# Nanobody design against Fundicoccus ignavus acylphosphatase

A histidine on a helix marked one edge of the binding site on this acylphosphatase, a surface that extended across helical leucines and charged side chains to neighbouring strands. The binder was a nanobody of 118 residues. All structures and binding outcomes described here were computed, not measured.

Target sequence: METYQIIVKGRVQGVGYRAHIYQNASQKDLHGNVRNLSDGSVQIILQGTEEDLKKMLQIVHKKAHPFMNAQHVDTKTIPSVKEYNDFSIIY

Starting nanobody: QVQLVEYGGGSVQAGGYLRLSCVASGSISSLFEIGWYRQAPGKERELVASILVVDVTKYADSVKGRFTISRDNAKNTVYLQMNSLKPEDTAVYYCAARGFRNLNRHYWGQGTQVTVSS

Structure prediction before any mutation:
């Protein structure tokens, strides 16, 4: 069980990307959150297993609409300082 | 721990091609990411190309359309095909990988020199 930080750059704000992540993550029972960052990127926090990370990365790279584009994706492990029991959008 | 060994570096004229190989001591299909970085003298090490565990490839903008990364899981080998080489591609090329236990830690090869003359 690890906590992952995924930073997504590209055409990912103002195009329904957070809703795309939220809907798919909730459907797959993934835990964490998604939010826009001030530099135009999207941050995803995911707490789970290796298999959960694979599922999230598939969601991250999937295009739901033609104008939605994850151009650069960076993934890191971060300290597990809290427990996540659902998946939420942070506004 | 994984050990990585690079092969295939050398000198070529601009417009030429090279193919680099990276042989891993363990299964590359169980890694989060494996690929290639490069470092020119006086510059920071930069990502060139990588393959993630979900078969997504990444490329630096400066090499898109010219370089192709691929892998052979049975041989635990990752390849970098470098076409249309330019003098600015001159660098030491390193194979690098990350496992799932700590995504913040890279395992590095020793590096192989690529030199492109004008």
């Amino acid at each position: 069980m690890e906590t992952y930080q995924i930073i997504v750059k590209g055409r990912v704000q103002g195009v329904g990307y957070r809703a795309h992540i939220y809907q798919n993550a909730s459907q797959k029972d993934l835990h964490g959150n998604v939010r826009n960052l001030s530099d135009g990127s999207v941050q995803i926090i995911l707490q789970g297993t290796e298999e959960d990370l694979k599922k999230m990365l598939q969601i991250v790279h999937k295009k739901a609409h033609p104008f939605m584009n994850a151009q650069h994706v960076d993934t890191k492990t971060i300290p597990s300082v809290k427990e996540y029991n659902d998946f939420s959008i942070i506004y | 721990q994984v050990q990585l060994v690079e092969y295939g570096g050398g000198s070529v004229q601009a417009g030429g091609y090279l193919r680099l190989s990276c042989v891993a001591s363990g299964s590359i299909s169980s890694l989060f990411e494996i690929g290639w970085y490069r470092q020119a003298p006086g510059k920071e090490r930069e990502l060139v190309a990588s393959i993630l565990v979900v078969d997504v490839t990444k490329y630096a903008d400066s090499v898109k359309g010219r370089f192709t990364i691929s892998r052979d899981n049975a041989k635990n080998t990752v390849y970098l095909q470098m076409n249309s080489l330019k003098p600015e591609d001159t660098a030491v090329y390193y194979c690098a990988a990350r496992g799932f236990r700590n995504l913040n830690r890279h395992y590095w090869g020793q590096g192989t020199q690529v030199t492109v003359s004008s």

Numbering is sequential along each chain and follows no antibody scheme. Substitutions were all in the nanobody, and each step was compared with the parent sequence, the best design up to that point.

Step 1. Four substitutions, F to R at position 32, L to Y at 52, V to T at 56 and L to E at 103, were predicted to impair binding severely. No reliable complex emerged. In the parent, F32 of CDR1 lay against target L53, L57 and T75, and L103 of CDR3 against target Y4, T75 and K76. Placing charges at these hydrophobic contacts was plausibly costly.

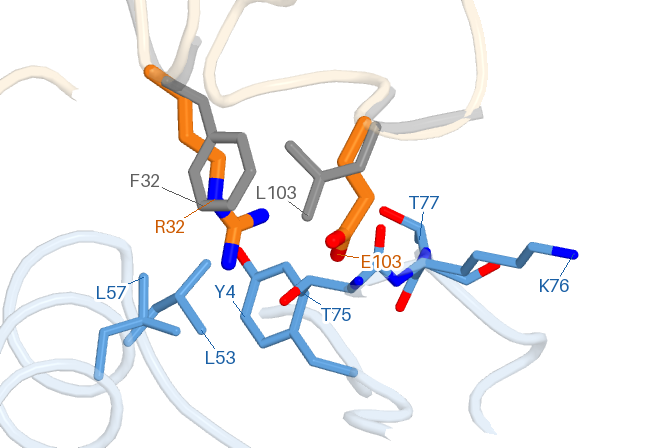
L to E at 103 and F to R at 32 on the parent's pose near target Y4, L53, L57 and T75, with old side chains gray, new ones orange and target residues blue. Here and below, any dashes link polar atoms that lie close in one sampled model; the text follows the consensus of the predictions, so the two can differ.

Step 2. With F to I at position 32, V to E at 54, F to W at 100 and L to I at 103, predicted affinity was far lower. The model found no convincing placement. All four original residues had made packing contacts, including V54 of CDR2 with target K54, L57 and Q58, so no single cause stood out.

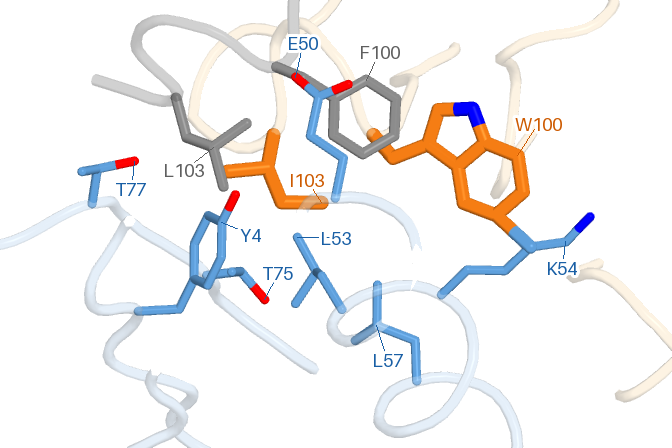
L to I at 103 and F to W at 100, with target Y4, E50, L53 and K54.

Step 3. Changing V to Q at position 54, V to L at 56, R to H at 98 and R to K at 101 was predicted to impair binding greatly. The docking was uncertain. In CDR3, R98 had hydrogen-bonded to the backbone of target T75, which a shorter histidine might not reach. In CDR2, V56 had rested on target H61.

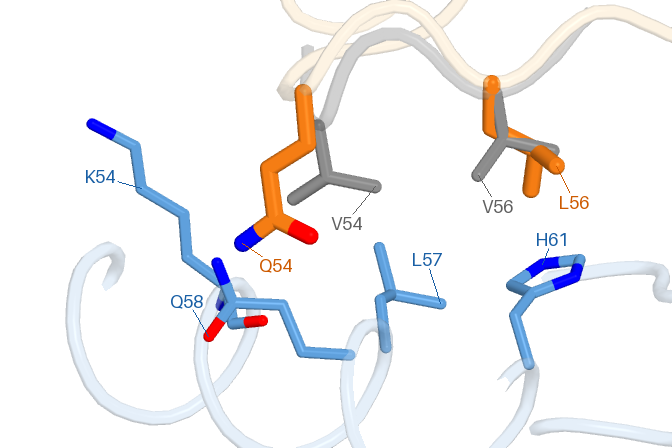
V to Q at 54 and V to L at 56 on the parent's pose, near target K54, L57, Q58 and H61.

Step 4. F to W at position 32, F to V at 100, R to Y at 101 and N to S at 104 gave much lower predicted affinity. No dependable pose resulted. Valine may have been too small to replace F100 of CDR3 against target E50, L53 and K54, and serine too short to keep N104's hydrogen bond to the target T77 backbone.

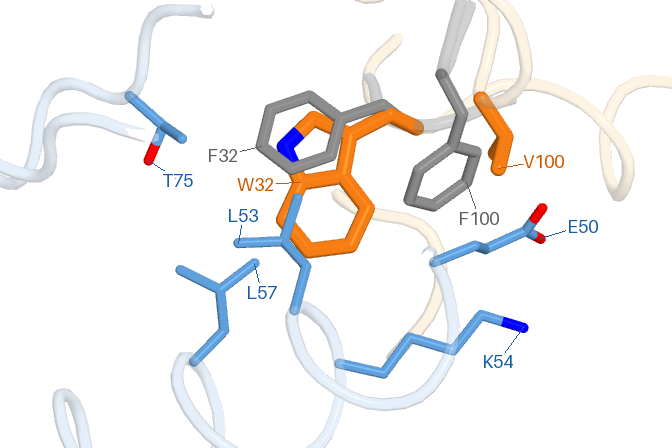
F to W at 32 and F to V at 100 on the parent's pose, near target E50, L53, L57 and T75.

Step 5. Together, L to G at position 52, K to Y at 58, R to K at 98 and N to K at 104 were predicted to impair binding sharply. The complex could not be modelled confidently. Binder K58, R98 and N104 had hydrogen-bonded to the target backbone at V73, T75 and T77, respectively, and replacing them all may have loosened the hold on that strand.

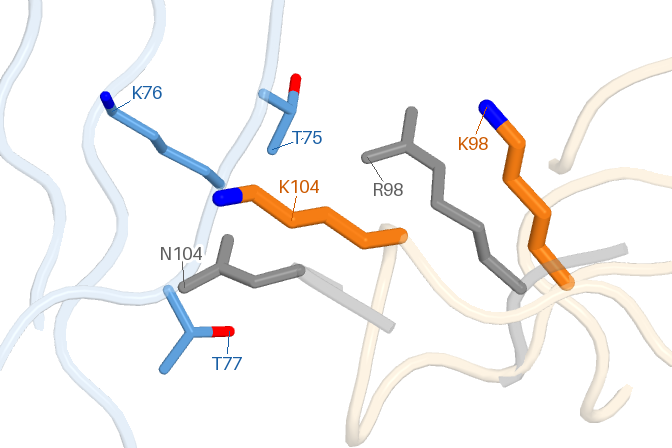
N to K at 104 and R to K at 98, with target T75, K76 and T77.

Step 6. After F to L at position 32 and V to I at 56, predicted affinity was far lower. Binder L32 kept target L53 but lost L57 and T75, suggesting that leucine could not span helix and strand as the ring had. Binder I56 still met target H61, while binder V54 lost target L57.

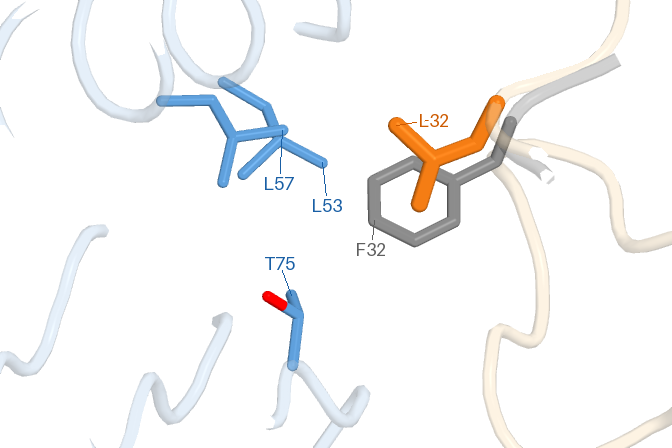
F to L at 32, with target L53, L57 and T75.

Step 7. F to H at position 32 with L to Y at 103 was predicted to impair binding heavily. No trustworthy pose was obtained. Histidine was a more polar partner for the target leucines, and tyrosine may have crowded the space beside target Y4.

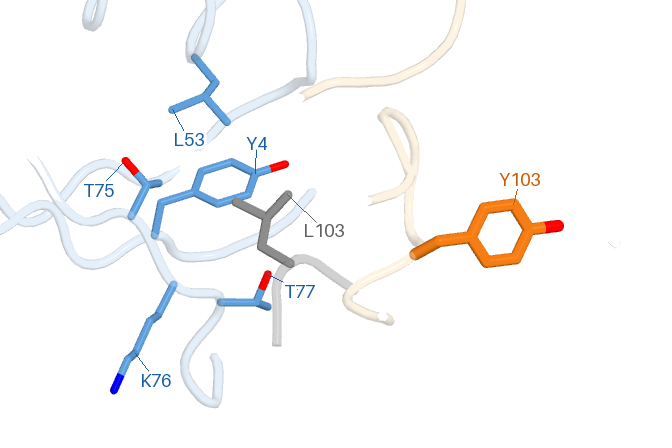
L to Y at 103 on the parent's pose, near target Y4, T75, K76 and T77.

Step 8. Predicted affinity for F to L at position 32 with K to N at 58 was lower. This time binder L32 held target T75 but neither helix leucine. Binder N58 kept the hydrogen bond to the target V73 backbone and added packing on target H72. Binder V53 and V54 both lost target K54, and L103 exchanged its backbone hydrogen bond to target T77 for packing. The nanobody appeared to have shifted from helix toward strand.

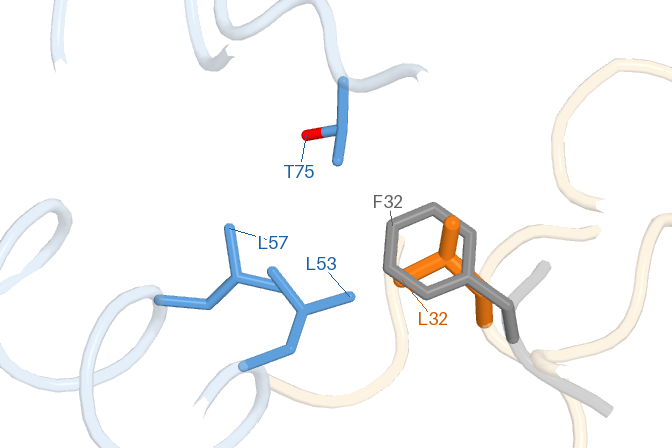
F to L at 32, shown against target L53, L57 and T75.

Step 9. S to R at position 30 with V to I at 56 was predicted to improve binding, and the variant became the parent sequence. The contacts did not explain the gain: position 30 in CDR1 had no stable partner before or after, binder I56 stayed on target H61, and binder V54 lost target L57. Since I56 was tolerated here, L32 was the likelier problem in step 6.

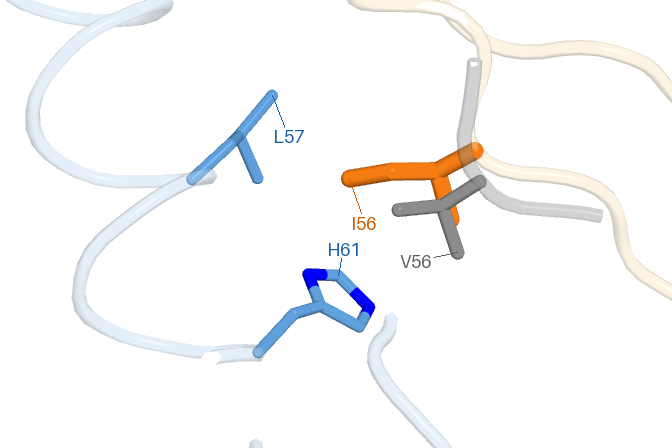
V to I at 56, with target L57 and H61.

Step 10. With R to G at position 101 and N to A at 102, predicted affinity was much lower. No credible complex formed. The original CDR3 residues had only grazed target E2 and T77, too little to explain the loss, though glycine may have made the loop too flexible.

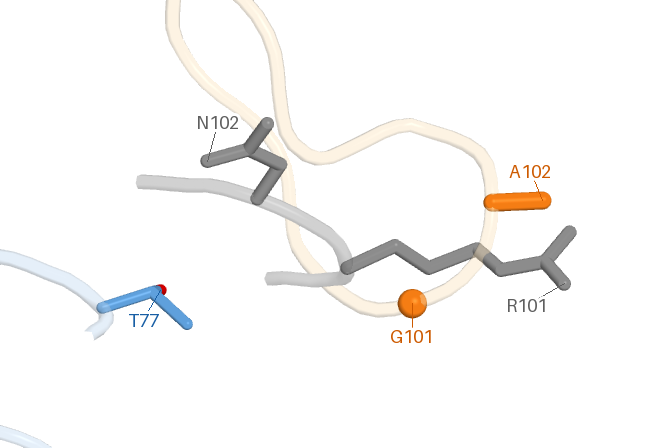
R to G at 101 and N to A at 102 on the parent's pose, near target T77.

Step 11. F to W at position 100, R to F at 101, L to F at 103 and N to Q at 104 were predicted to impair binding drastically. The pose was unreliable. The added bulk may not have fitted where CDR3 had lain against target Y4, L53 and T75 to T77.

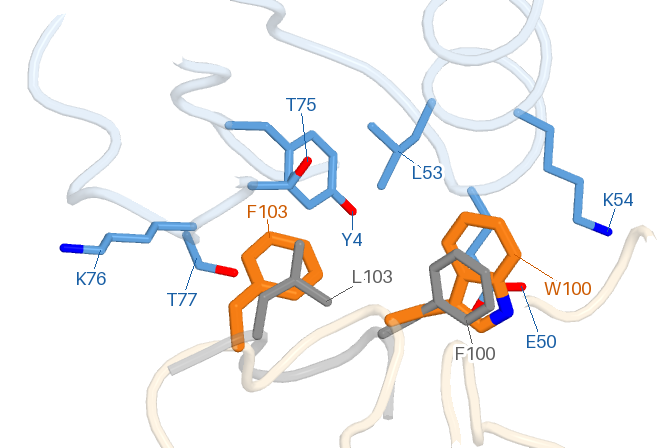
L to F at 103 and F to W at 100 on the parent's pose, near target Y4, E50, L53 and T75.

Step 12. For V to I at position 54 with T to P at 57, predicted affinity was higher, and both were carried forward. Binder I54 kept target K54 and Q58 and recovered L57, probably through its extra carbon. Binder F100 also regained target K54. Binder P57, like the threonine before it, made no lasting contact but may have stiffened CDR2.

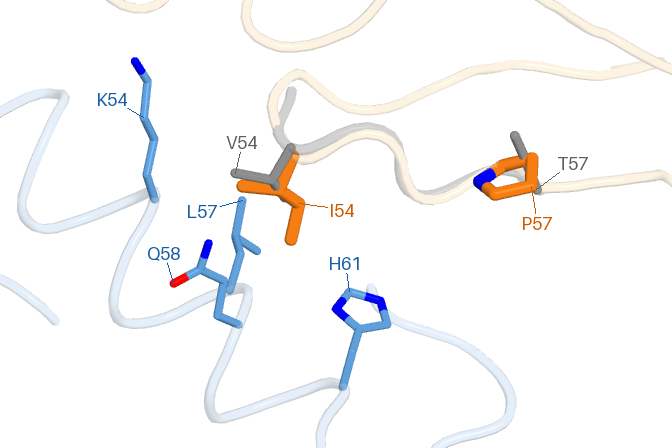
V to I at 54 and T to P at 57, with target K54, L57, Q58 and H61.

Step 13. R to N at position 30 and L to Y at 103 were predicted to impair binding markedly. The model settled on no firm pose. Binder R30 had lacked a steady partner, whereas L103 had supplied packing and a backbone hydrogen bond to target T77, making the tyrosine the stronger suspect.

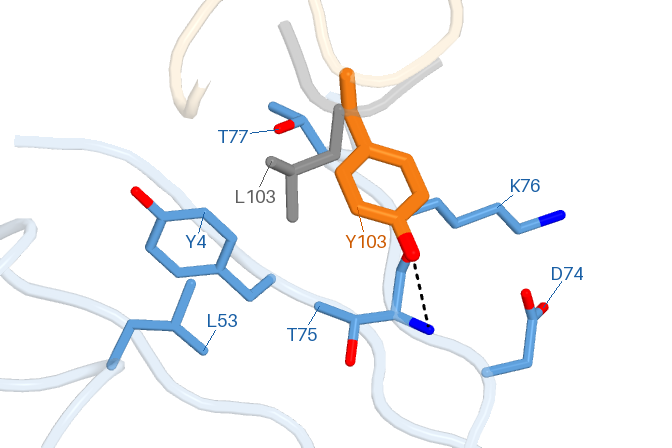
L to Y at 103, with target Y4, T75, K76 and T77.

Step 14. I to V at position 54 with R to Q at 105 left predicted affinity lower. Valine lost target L57, while position 105 in CDR3 had no consistent contact either way. This fitted a benefit from isoleucine's longer reach, without isolating it.

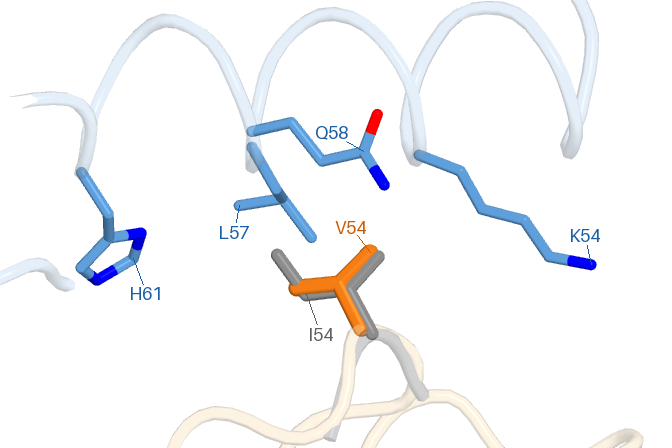
I to V at 54, with target K54, L57, Q58 and H61.

Step 15. Pairing I to V at position 54 with I to L at 56 was predicted to impair binding greatly. Contact with target L57 was lost again, but binder L56 still met target H61, so the contacts did not explain the steeper fall. Position 56 may prefer the β-branched shape of valine or isoleucine.

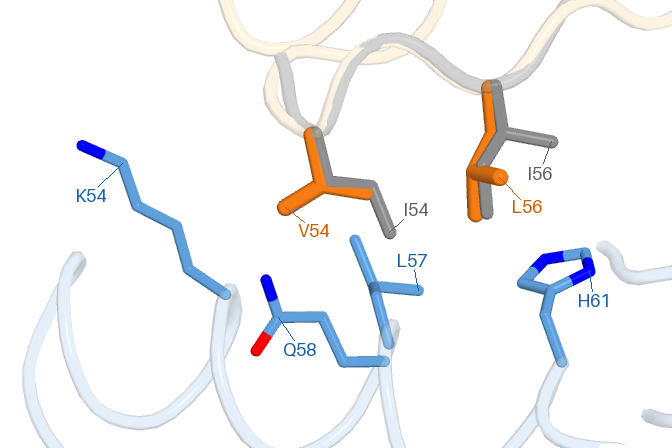
I to V at 54 and I to L at 56, with target K54, L57, Q58 and H61.

Step 16. With R to N at position 101 and L to Y at 103, predicted affinity was far lower. The placement was again doubtful. Binder R101 had only brushed target E2 and T77, so suspicion fell mainly on tyrosine's fit against the strands.

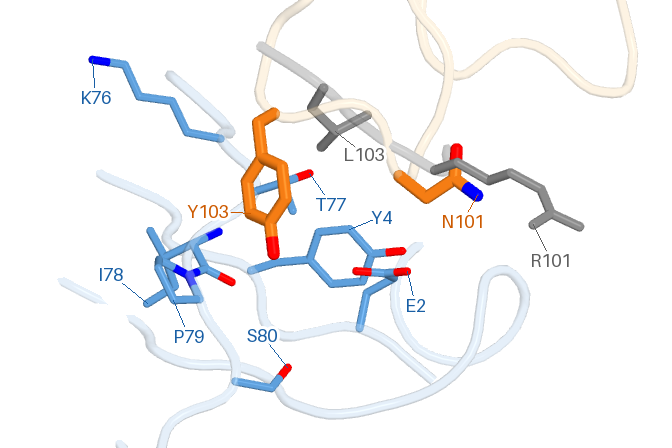
L to Y at 103 and R to N at 101 on the parent's pose, near target E2, Y4, K76 and T77.

Step 17. R to K at position 30, L to N at 52, G to L at 99 and N to D at 102 were predicted to improve binding, and all entered the parent sequence. Unlike the arginine, binder K30 packed against target E50 and formed a salt bridge with it, the most apparent explanation. Binder N52 and D102 only skimmed target L57 and T77, and L99 had no regular partner, but their contributions could not be separated.

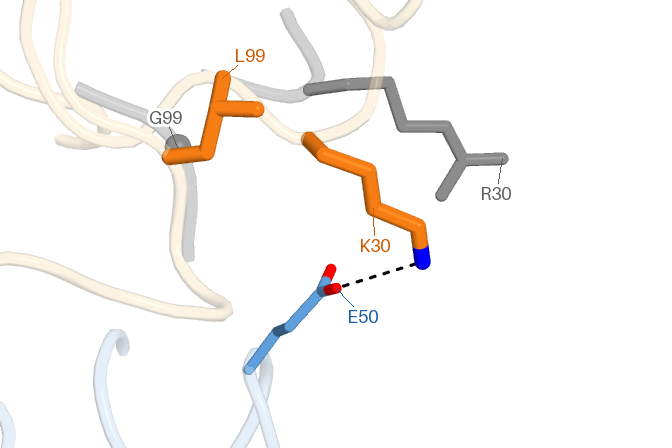
R to K at 30 and G to L at 99, with target E50.

Step 18. F to Y at position 100 with L to Y at 103 was predicted to impair binding severely. No reliable pose remained. In the parent, binder F100 had packed on the helix and hydrogen-bonded through its backbone to target Y4. Its added hydroxyl could have interfered, but every variant with Y103 had fared similarly.

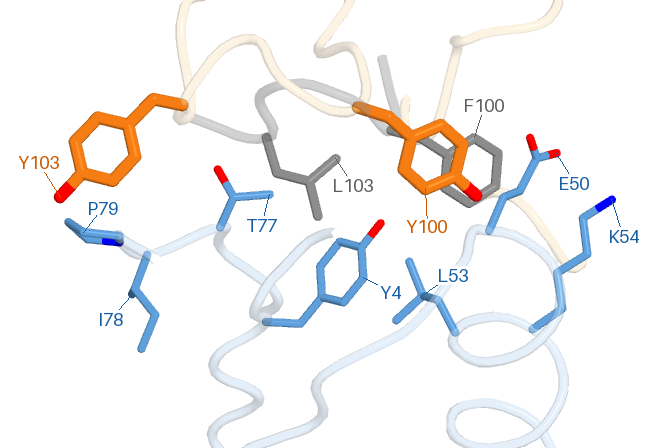
F to Y at 100 and L to Y at 103, with target Y4, E50, L53 and T77.

The best design came from step 17, with a confidently modelled interface and far higher predicted affinity than the start.

Final nanobody: QVQLVEYGGGSVQAGGYLRLSCVASGSISKLFEIGWYRQAPGKERELVASINVIDIPKYADSVKGRFTISRDNAKNTVYLQMNSLKPEDTAVYYCAARLFRDLNRHYWGQGTQVTVSS

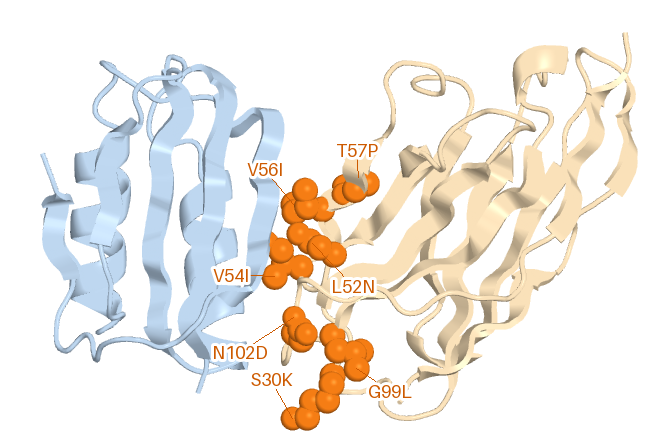
The final complex, with the target pale blue, the nanobody pale orange and side chains that differ from the start as orange spheres.

The predictions favored a hydrophobic core on the binder: F32 bridging target L53, L57 and T75, F100 against target E50, L53 and K54, and L103 against target Y4, T75 and K76. Along the helix, they favored β-branched aliphatic residues, with binder V53 on target K54, I54 reaching target L57 and I56 on target H61. The polar contacts in the best model were a salt bridge from binder K30 to target E50 and hydrogen bonds from binder K58, R98 and N104 to the target strand's backbone.

The predictions argued against replacing binder F32, F100 or L103, especially with leucine at 32 or tyrosine at 103, and against leucine at 56. Every variant that replaced binder R101 also fared badly, despite its slight contact. Because substitutions always came in groups, these preferences remained inferences.